# A nanobody against the helical surface of an XRE family regulator

The target was an XRE family transcriptional regulator from Sphingobacterium, and the sequence used may represent only one domain of the protein.

Target sequence: MNEKHDKKTDINLKKLEDALKNIKARFQSNEIKHMKEIATPSFYVNGLYKAMSMGYNTFITRFEHPEELTLKDILKLADISNTDADLIFKIAIENAKKEHEKYDISHLTEK

Starting nanobody: DVQLQASGGGSVQAGGSLRLSCVASQNLPIDSHLGWYRQVPGSQRERVALIVNGIALYAGSVEGRFTISRDNAKNSIYLQMNNLKPEDSAVYYCRALGDGIYWGQGTQVTVSS

Folding the sequences together gives this model.
């Protein structure tokens, strides 16, 4: 009998699989504009951060602040969602560039 | 760095079962992504199953028929393939995403009608 939840991983696998398929489809259709959309109620956040082998706070912080995402984080998301990593890298880079502009560092890079 | 060795392929009639094994040359971190991929000549390699942090994910075409598992003590992952169909015929590869990307050599699975 394998009906009991594993309390450490306590996730609904069907909801996770559905969320991951949706994530793949939305990256392929270019509907995801910001990485923070992954960390919203539109997707199964409880399952996602566990599948990413992250703590909840780390997951939320990194997806809300994509300049904090590592290349490995992006590869992990690509693996679990079965998505071309280049599609995810593109969005994360665009988000990081906009966040960089908010810090107004142009005076540091101009001569 | 890490060598992966896949085995357990063979020929089987439709409806049969096979169990693939993949042994790593050294311990892999528990948060490694370990998976099975397959390829038919002339096609791209496709993901069949992935296990990470105790969570198993499957391609829709194999869901309910295949089971991926990990034995940390033996540095091994397995793919139990039940109710095999001719369209499951392919070369199967194991893969690890840990501190790098590592591929095993393929093992042929042939399912006859």

The site lay mostly on the target's helices. It combined nonpolar residues, including Leu16, Leu20, Ala51, Leu75 and Ile80, with the charged Glu17, Lys50, Lys72, Lys76 and Asp79, while target loops supplied Ile11, Ser53 and Asn82. The nanobody met this surface with its three complementarity-determining regions (CDRs) and part of its framework. Residues are numbered sequentially along each chain, without an antibody numbering scheme.

All complexes described here were computer models, and every binding outcome was predicted from them, not measured. Each mutant carried one swap and was compared with the parent sequence, meaning the best design up to that point.

## CDR3 and the start of CDR2

The first mutant had proline in place of Arg95, a CDR3 residue that formed a salt bridge with target Asp79. Predicted affinity was far lower, and the nanobody could not be placed on the target with confidence. Proline has no charge to offer an aspartate and also restricts the backbone, so either property could have been responsible.

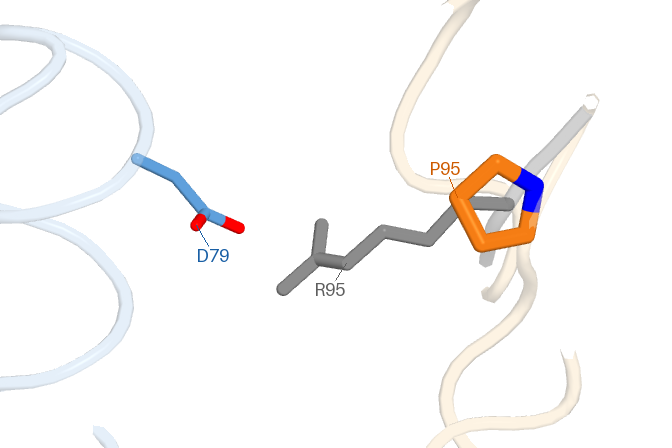
Proline (orange) in place of Arg95 (gray), with target Asp79 in blue and the mutant laid onto the parent's pose. The close-ups each come from a single predicted structure, whose polar contacts are dashed; only those that persist from model to model count as bonds in the text.

In CDR2, Leu50 rested against target Asp79 and Ile80. With threonine in its place, the mutant ranked far worse. No reliable binding arrangement emerged, but the shorter, more polar threonine may have been unable to cover the target's isoleucine.

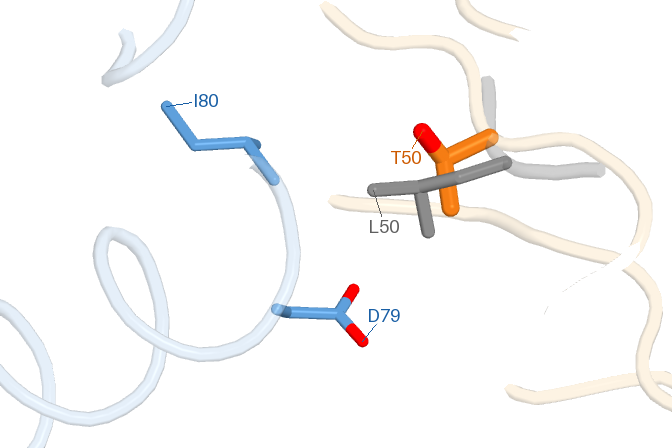
Threonine in place of Leu50, shown with target Asp79 and Ile80.

Tryptophan in place of Leu97 changed a CDR3 side chain that touched target Leu75. This swap was predicted to stabilize the complex and was carried forward. The new ring lay against target Lys72, Leu75, Lys76 and Asp79, although the binder's Leu50 lost its contact with that aspartate. A lysine has a long hydrocarbon stem beneath its charged tip, and the broad indole ring probably used those stems, together with the target's leucine, as one nonpolar surface.

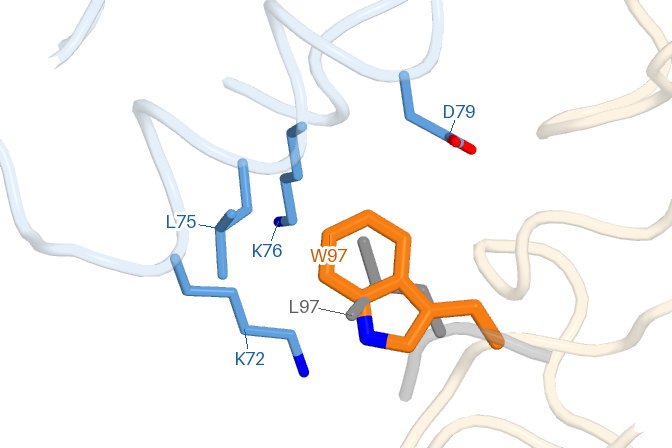
Tryptophan in place of Leu97, shown with target Lys72, Leu75, Lys76 and Asp79.

In the new parent sequence, Leu50 still touched target Ile80, and the next mutant had asparagine in its place. Its predicted affinity was much lower. Asparagine only grazed target Asp79 and Ile80. The binder's Tyr37 gained a hydrogen bond to the aspartate, but its His33 lost both hydrogen bonding and packing there, and its Arg47 lost a hydrogen bond to the backbone of target Ile80. A polar amide seemed a poor partner for the isoleucine and may have unsettled its neighbors.

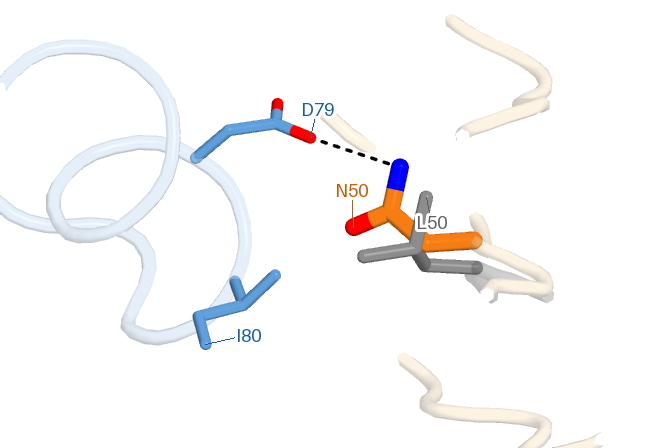
Asparagine in place of Leu50, shown with target Asp79 and Ile80.

Phenylalanine in place of Leu50 brought a larger nonpolar group to the same contact with target Ile80. The mutant ranked far below the parent sequence. The ring still met the isoleucine, but the binder's Leu57 shifted from target Ile80 to Glu17, and the binder's Asn53 lost a hydrogen bond to target Ser53. The extra bulk probably displaced the rest of CDR2, suggesting that size mattered here as well as hydrophobicity.

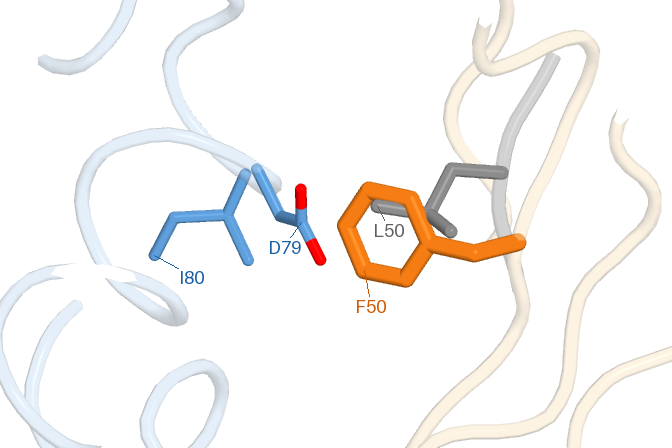
Phenylalanine in place of Leu50, shown with target Asp79 and Ile80.

Back in CDR3, alanine took the place of Gly98, whose backbone made a hydrogen bond with target Lys72. Predicted affinity was higher, and Ala98 joined Trp97 in the parent sequence. The hydrogen bond was gone and the alanine merely brushed the lysine, so the contacts did not explain the gain. One possibility is that alanine, being less flexible than glycine, steadied the loop beside the tryptophan.

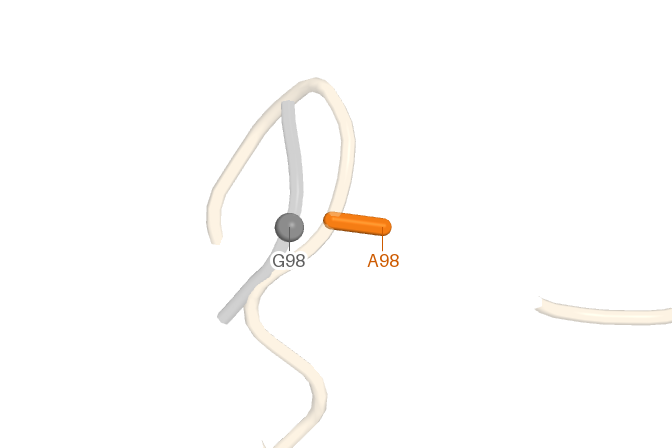
Alanine in place of Gly98, with no target residue near enough to be drawn.

## CDR1 and CDR2 around target Ile80

Leu57 of CDR2 sat against target Leu16, Leu20 and Ile80. Lysine in its place was predicted to destabilize the complex severely. The model gave no trustworthy placement for this mutant. A likely reason was the cost of taking a charged group out of water and pressing it against hydrocarbon side chains.

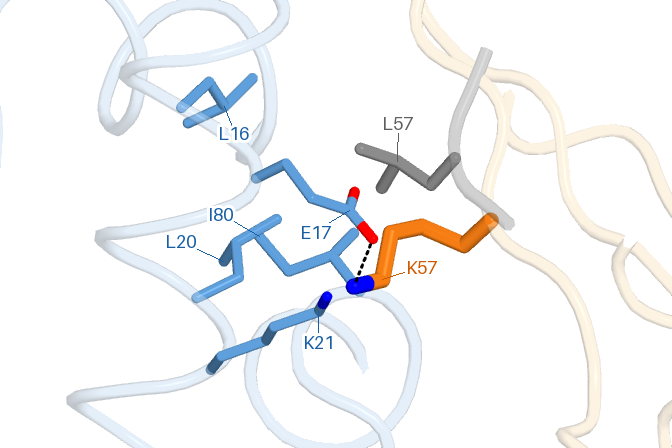
Lysine in place of Leu57, shown with target Leu16, Glu17, Leu20, Lys21 and Ile80.

In CDR1, His33 touched target Lys76 and Asp79 and formed a hydrogen bond with the aspartate. The mutant with tyrosine in place of His33 ranked much worse. Tyrosine contacted target Lys76 and Ile80, and its hydrogen bonding went to the backbone of target Ala51 and Met52. The longer side chain apparently carried its polar group away from the aspartate, and the new bonds did not make up for that loss.

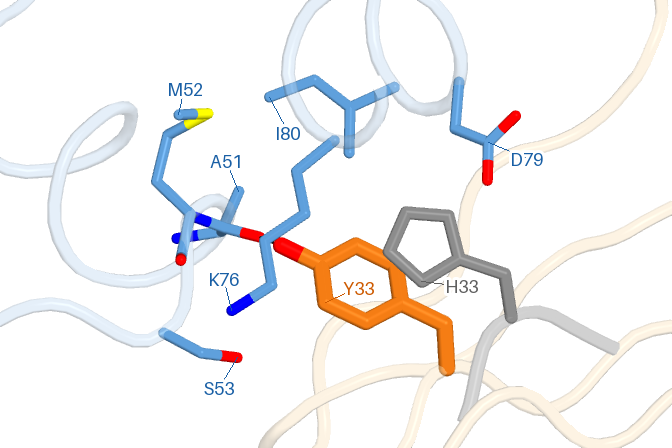
Tyrosine in place of His33, shown with target Ala51, Met52, Ser53, Lys76, Asp79 and Ile80.

Tyrosine in place of Leu57 put an aromatic ring where leucine had met target Leu16, Leu20 and Ile80. Predicted affinity fell sharply. The ring kept target Leu20 and Ile80 but missed Leu16. Nearby, the binder's Asn53 lost its hydrogen bond to the backbone of target Lys50, and the binder's Ile55 parted from target Ala51. A long, flat ring probably fitted this patch less well than a branched aliphatic chain and disturbed the surrounding loop.

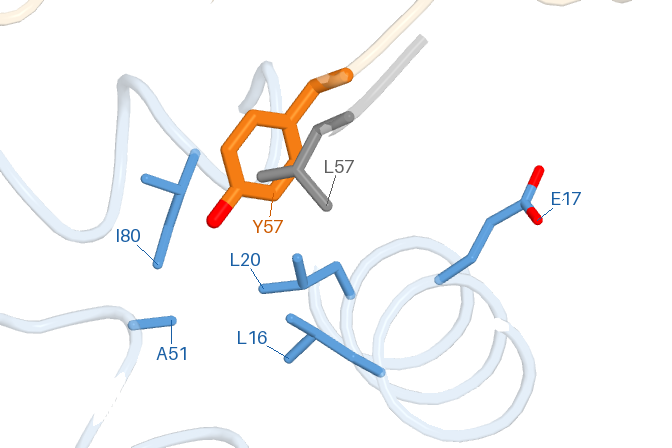
Tyrosine in place of Leu57, shown with target Leu16, Glu17, Leu20, Ala51 and Ile80.

The next mutant had leucine in place of His33, the residue lying against target Lys76 and Asp79. It ranked far worse than the parent sequence. Leucine made only glancing contact with target Asp79 and Ile80, while the binder's Val52 settled against target Ala51. Because a leucine side chain cannot form hydrogen bonds, the result again pointed to the bond with the aspartate, although packing was lost too.

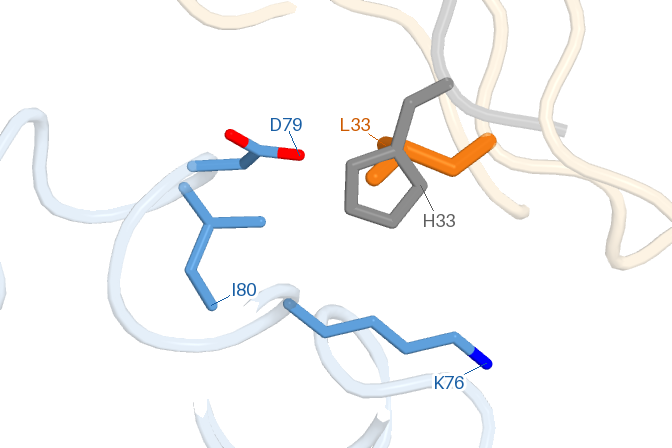
Leucine in place of His33, shown with target Lys76, Asp79 and Ile80.

Phenylalanine in place of His33 exchanged one aromatic ring for another at the hydrogen bond to target Asp79. The swap was predicted to be strongly destabilizing. Yet the new ring touched target Met52, Lys76, Asp79 and Ile80, and the binder's Leu50 regained contact with the aspartate. Broader packing was evidently not enough. Tyrosine, leucine and phenylalanine had all given up histidine's hydrogen bond, which made that loss the simplest shared explanation.

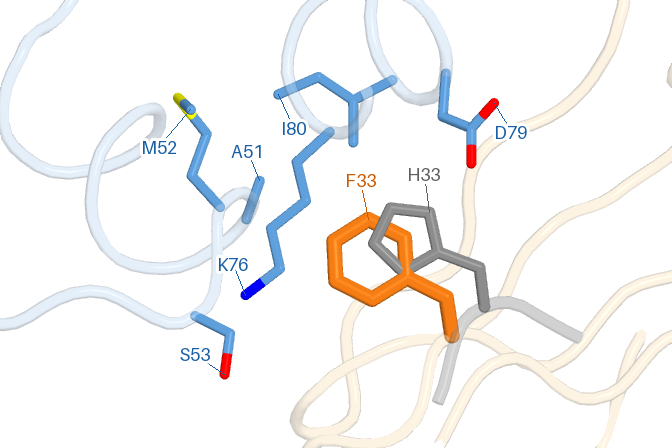
Phenylalanine in place of His33, shown with target Ala51, Met52, Ser53, Lys76, Asp79 and Ile80.

Val52 of CDR2 made only light contact with target Ala51, Ser53 and Ile80. With serine in its place, predicted affinity was far lower. Serine retained just a faint contact with target Ser53, a small change that hardly accounted for so large an effect. Valine may have helped to shape the loop or to shield neighboring contacts from water.

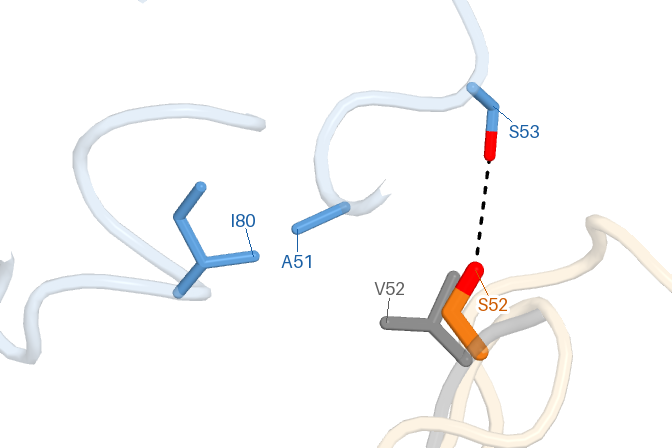
Serine in place of Val52, shown with target Ala51, Ser53 and Ile80.

Proline then took the place of Leu57, opposite target Leu16, Leu20 and Ile80. This mutant ranked much worse, and its position on the target was uncertain. Proline lacks both leucine's reach and its backbone NH, so it may have uncovered the nonpolar patch while distorting CDR2.

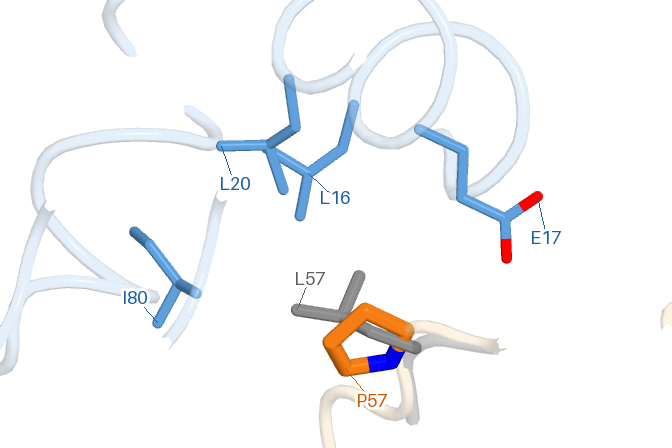
Proline in place of Leu57, laid onto the parent's pose and shown with target Leu16, Glu17, Leu20 and Ile80.

Tyrosine in place of Val52 enlarged the side chain that skimmed target Ala51, Ser53 and Ile80. The complex was predicted to be far less stable, and no convincing bound arrangement was found. The ring may simply have had no room. Taken with the serine mutant, this suggested a preference for a compact nonpolar residue.

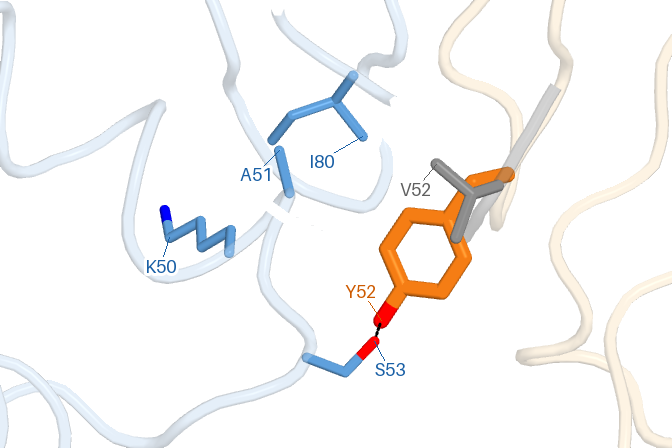
Tyrosine in place of Val52, shown with target Lys50, Ala51, Ser53 and Ile80.

## CDR3 near target Asp79, and CDR2 near target Ile11 and Glu17

In CDR3, Trp97 spanned target Lys72, Leu75, Lys76 and Asp79. Serine in its place gave a much lower predicted affinity. The small side chain scarcely reached the aspartate and lost the other contacts. Serine, leucine and tryptophan together suggested that this position benefited from covering a wide stretch of the target helix.

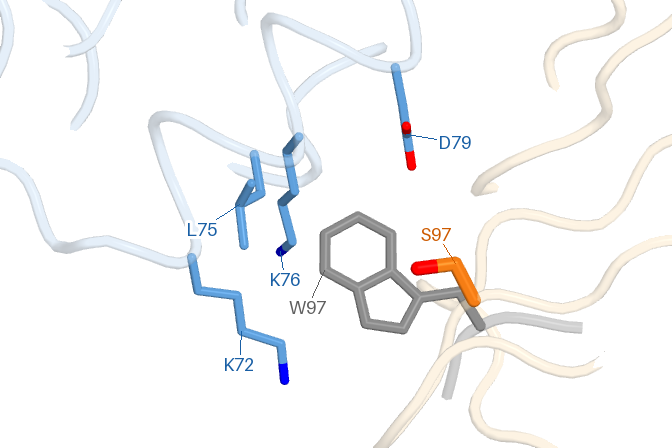
Serine in place of Trp97, shown with target Lys72, Leu75, Lys76 and Asp79.

Glycine in place of Tyr58 removed a CDR2 side chain at a position that only brushed target Glu17. The mutant ranked better and became the parent sequence. The binder's Gly58 and Ala59 now formed backbone hydrogen bonds with that glutamate, and its Leu57 lay against it as well. The framework residue Glu63 also no longer sat close to the glutamate's like charge. Removing the ring probably let the target's carboxylate reach the binder's backbone, with relief of repulsion as a possible added benefit.

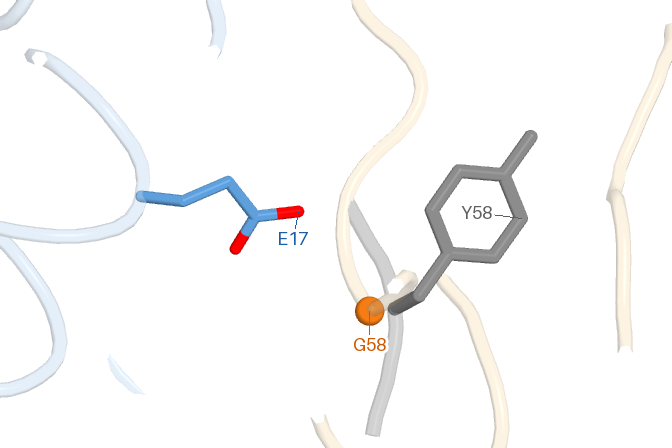
Glycine in place of Tyr58, shown with target Glu17.

Glutamine in place of Arg95 put a neutral polar group at the CDR3 salt bridge with target Asp79. The swap was predicted to destabilize the complex greatly. Glutamine hardly reached the aspartate. On the binder, Tyr37 gained a hydrogen bond to that residue and Leu50 gained contact with it, while Trp97 lost contact. The binder's Val52 moved against target Ile80, but its Asn53 and Ala59 lost hydrogen bonds to target Ser53 and Glu17, respectively. The rearranged contacts apparently could not replace the charge pair.

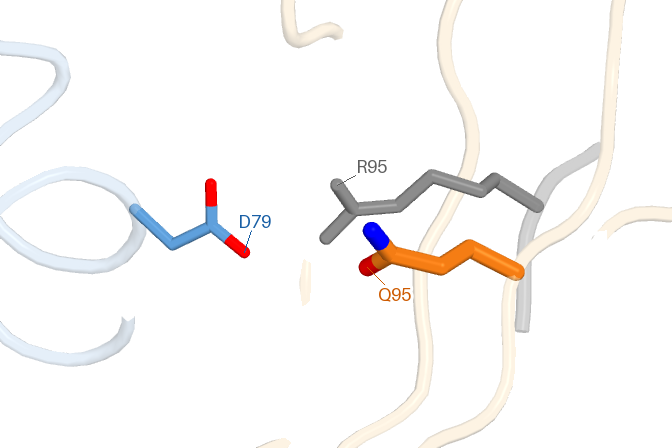
Glutamine in place of Arg95, shown with target Asp79.

Alanine in place of Arg95 left a methyl group where arginine had paired with target Asp79. The mutant ranked far worse and yielded no dependable model of binding. Since alanine and glutamine lack proline's backbone restrictions, the missing salt bridge was the likeliest cause common to all three swaps.

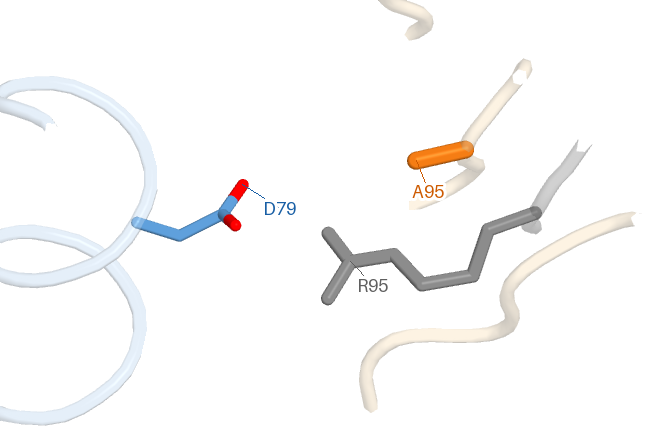
Alanine in place of Arg95, shown with target Asp79.

Ile55 of CDR2 nestled against target Ile11, Lys50 and Ala51. With glutamate in its place, predicted affinity dropped steeply, and the nanobody could not be positioned reliably. Although the target's lysine offered an opposite charge, the surface here was probably too nonpolar to accommodate a carboxylate.

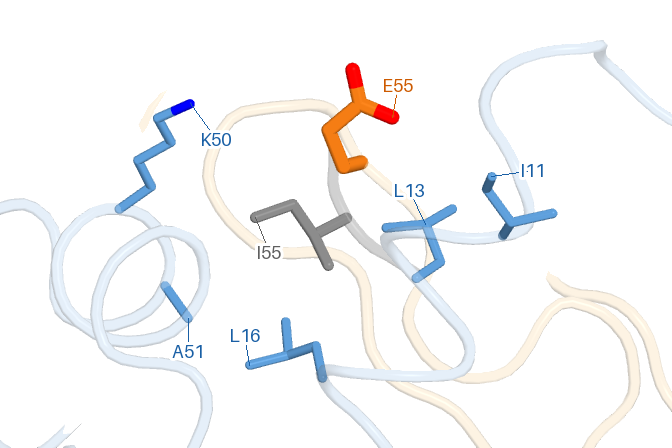
Glutamate in place of Ile55, shown with target Ile11, Leu13, Leu16, Lys50 and Ala51.

## The interface as a whole

The best design carried glycine in place of Tyr58, tryptophan in place of Leu97 and alanine in place of Gly98. It ranked far better than the starting nanobody, and its interface was predicted with confidence.

Final nanobody: DVQLQASGGGSVQAGGSLRLSCVASQNLPIDSHLGWYRQVPGSQRERVALIVNGIALGAGSVEGRFTISRDNAKNSIYLQMNNLKPEDSAVYYCRAWADGIYWGQGTQVTVSS

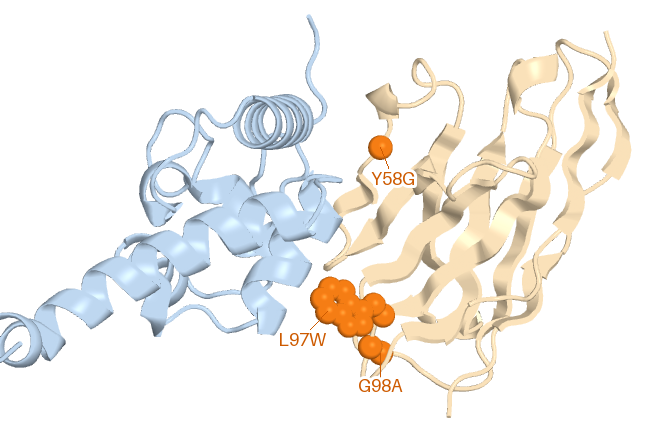
The whole final complex, with the target in pale blue, the binder in pale orange and the side chains that differ from the start as orange spheres.

The predictions favored a binder that met target Asp79 with both a salt bridge from Arg95 and a hydrogen bond from His33. Around this polar center they favored aliphatic side chains of matching size: Leu50 against target Ile80, Leu57 against target Leu16, Leu20 and Ile80, Ile55 against target Ile11, Lys50 and Ala51, and the compact Val52 nearby. The binder's Arg47 and Asn53 added hydrogen bonds to the target backbone, though neither was varied.

Elsewhere on the binder, the predictions favored a broad aromatic ring at position 97 to cover the helix around target Leu75, alanine over glycine at 98, and glycine at 58, where the backbone could bond to target Glu17. They argued against removing either the arginine or the histidine from the aspartate, putting polar or charged groups or proline on the nonpolar patches, and forcing aromatic rings into the aliphatic positions 50, 52 and 57.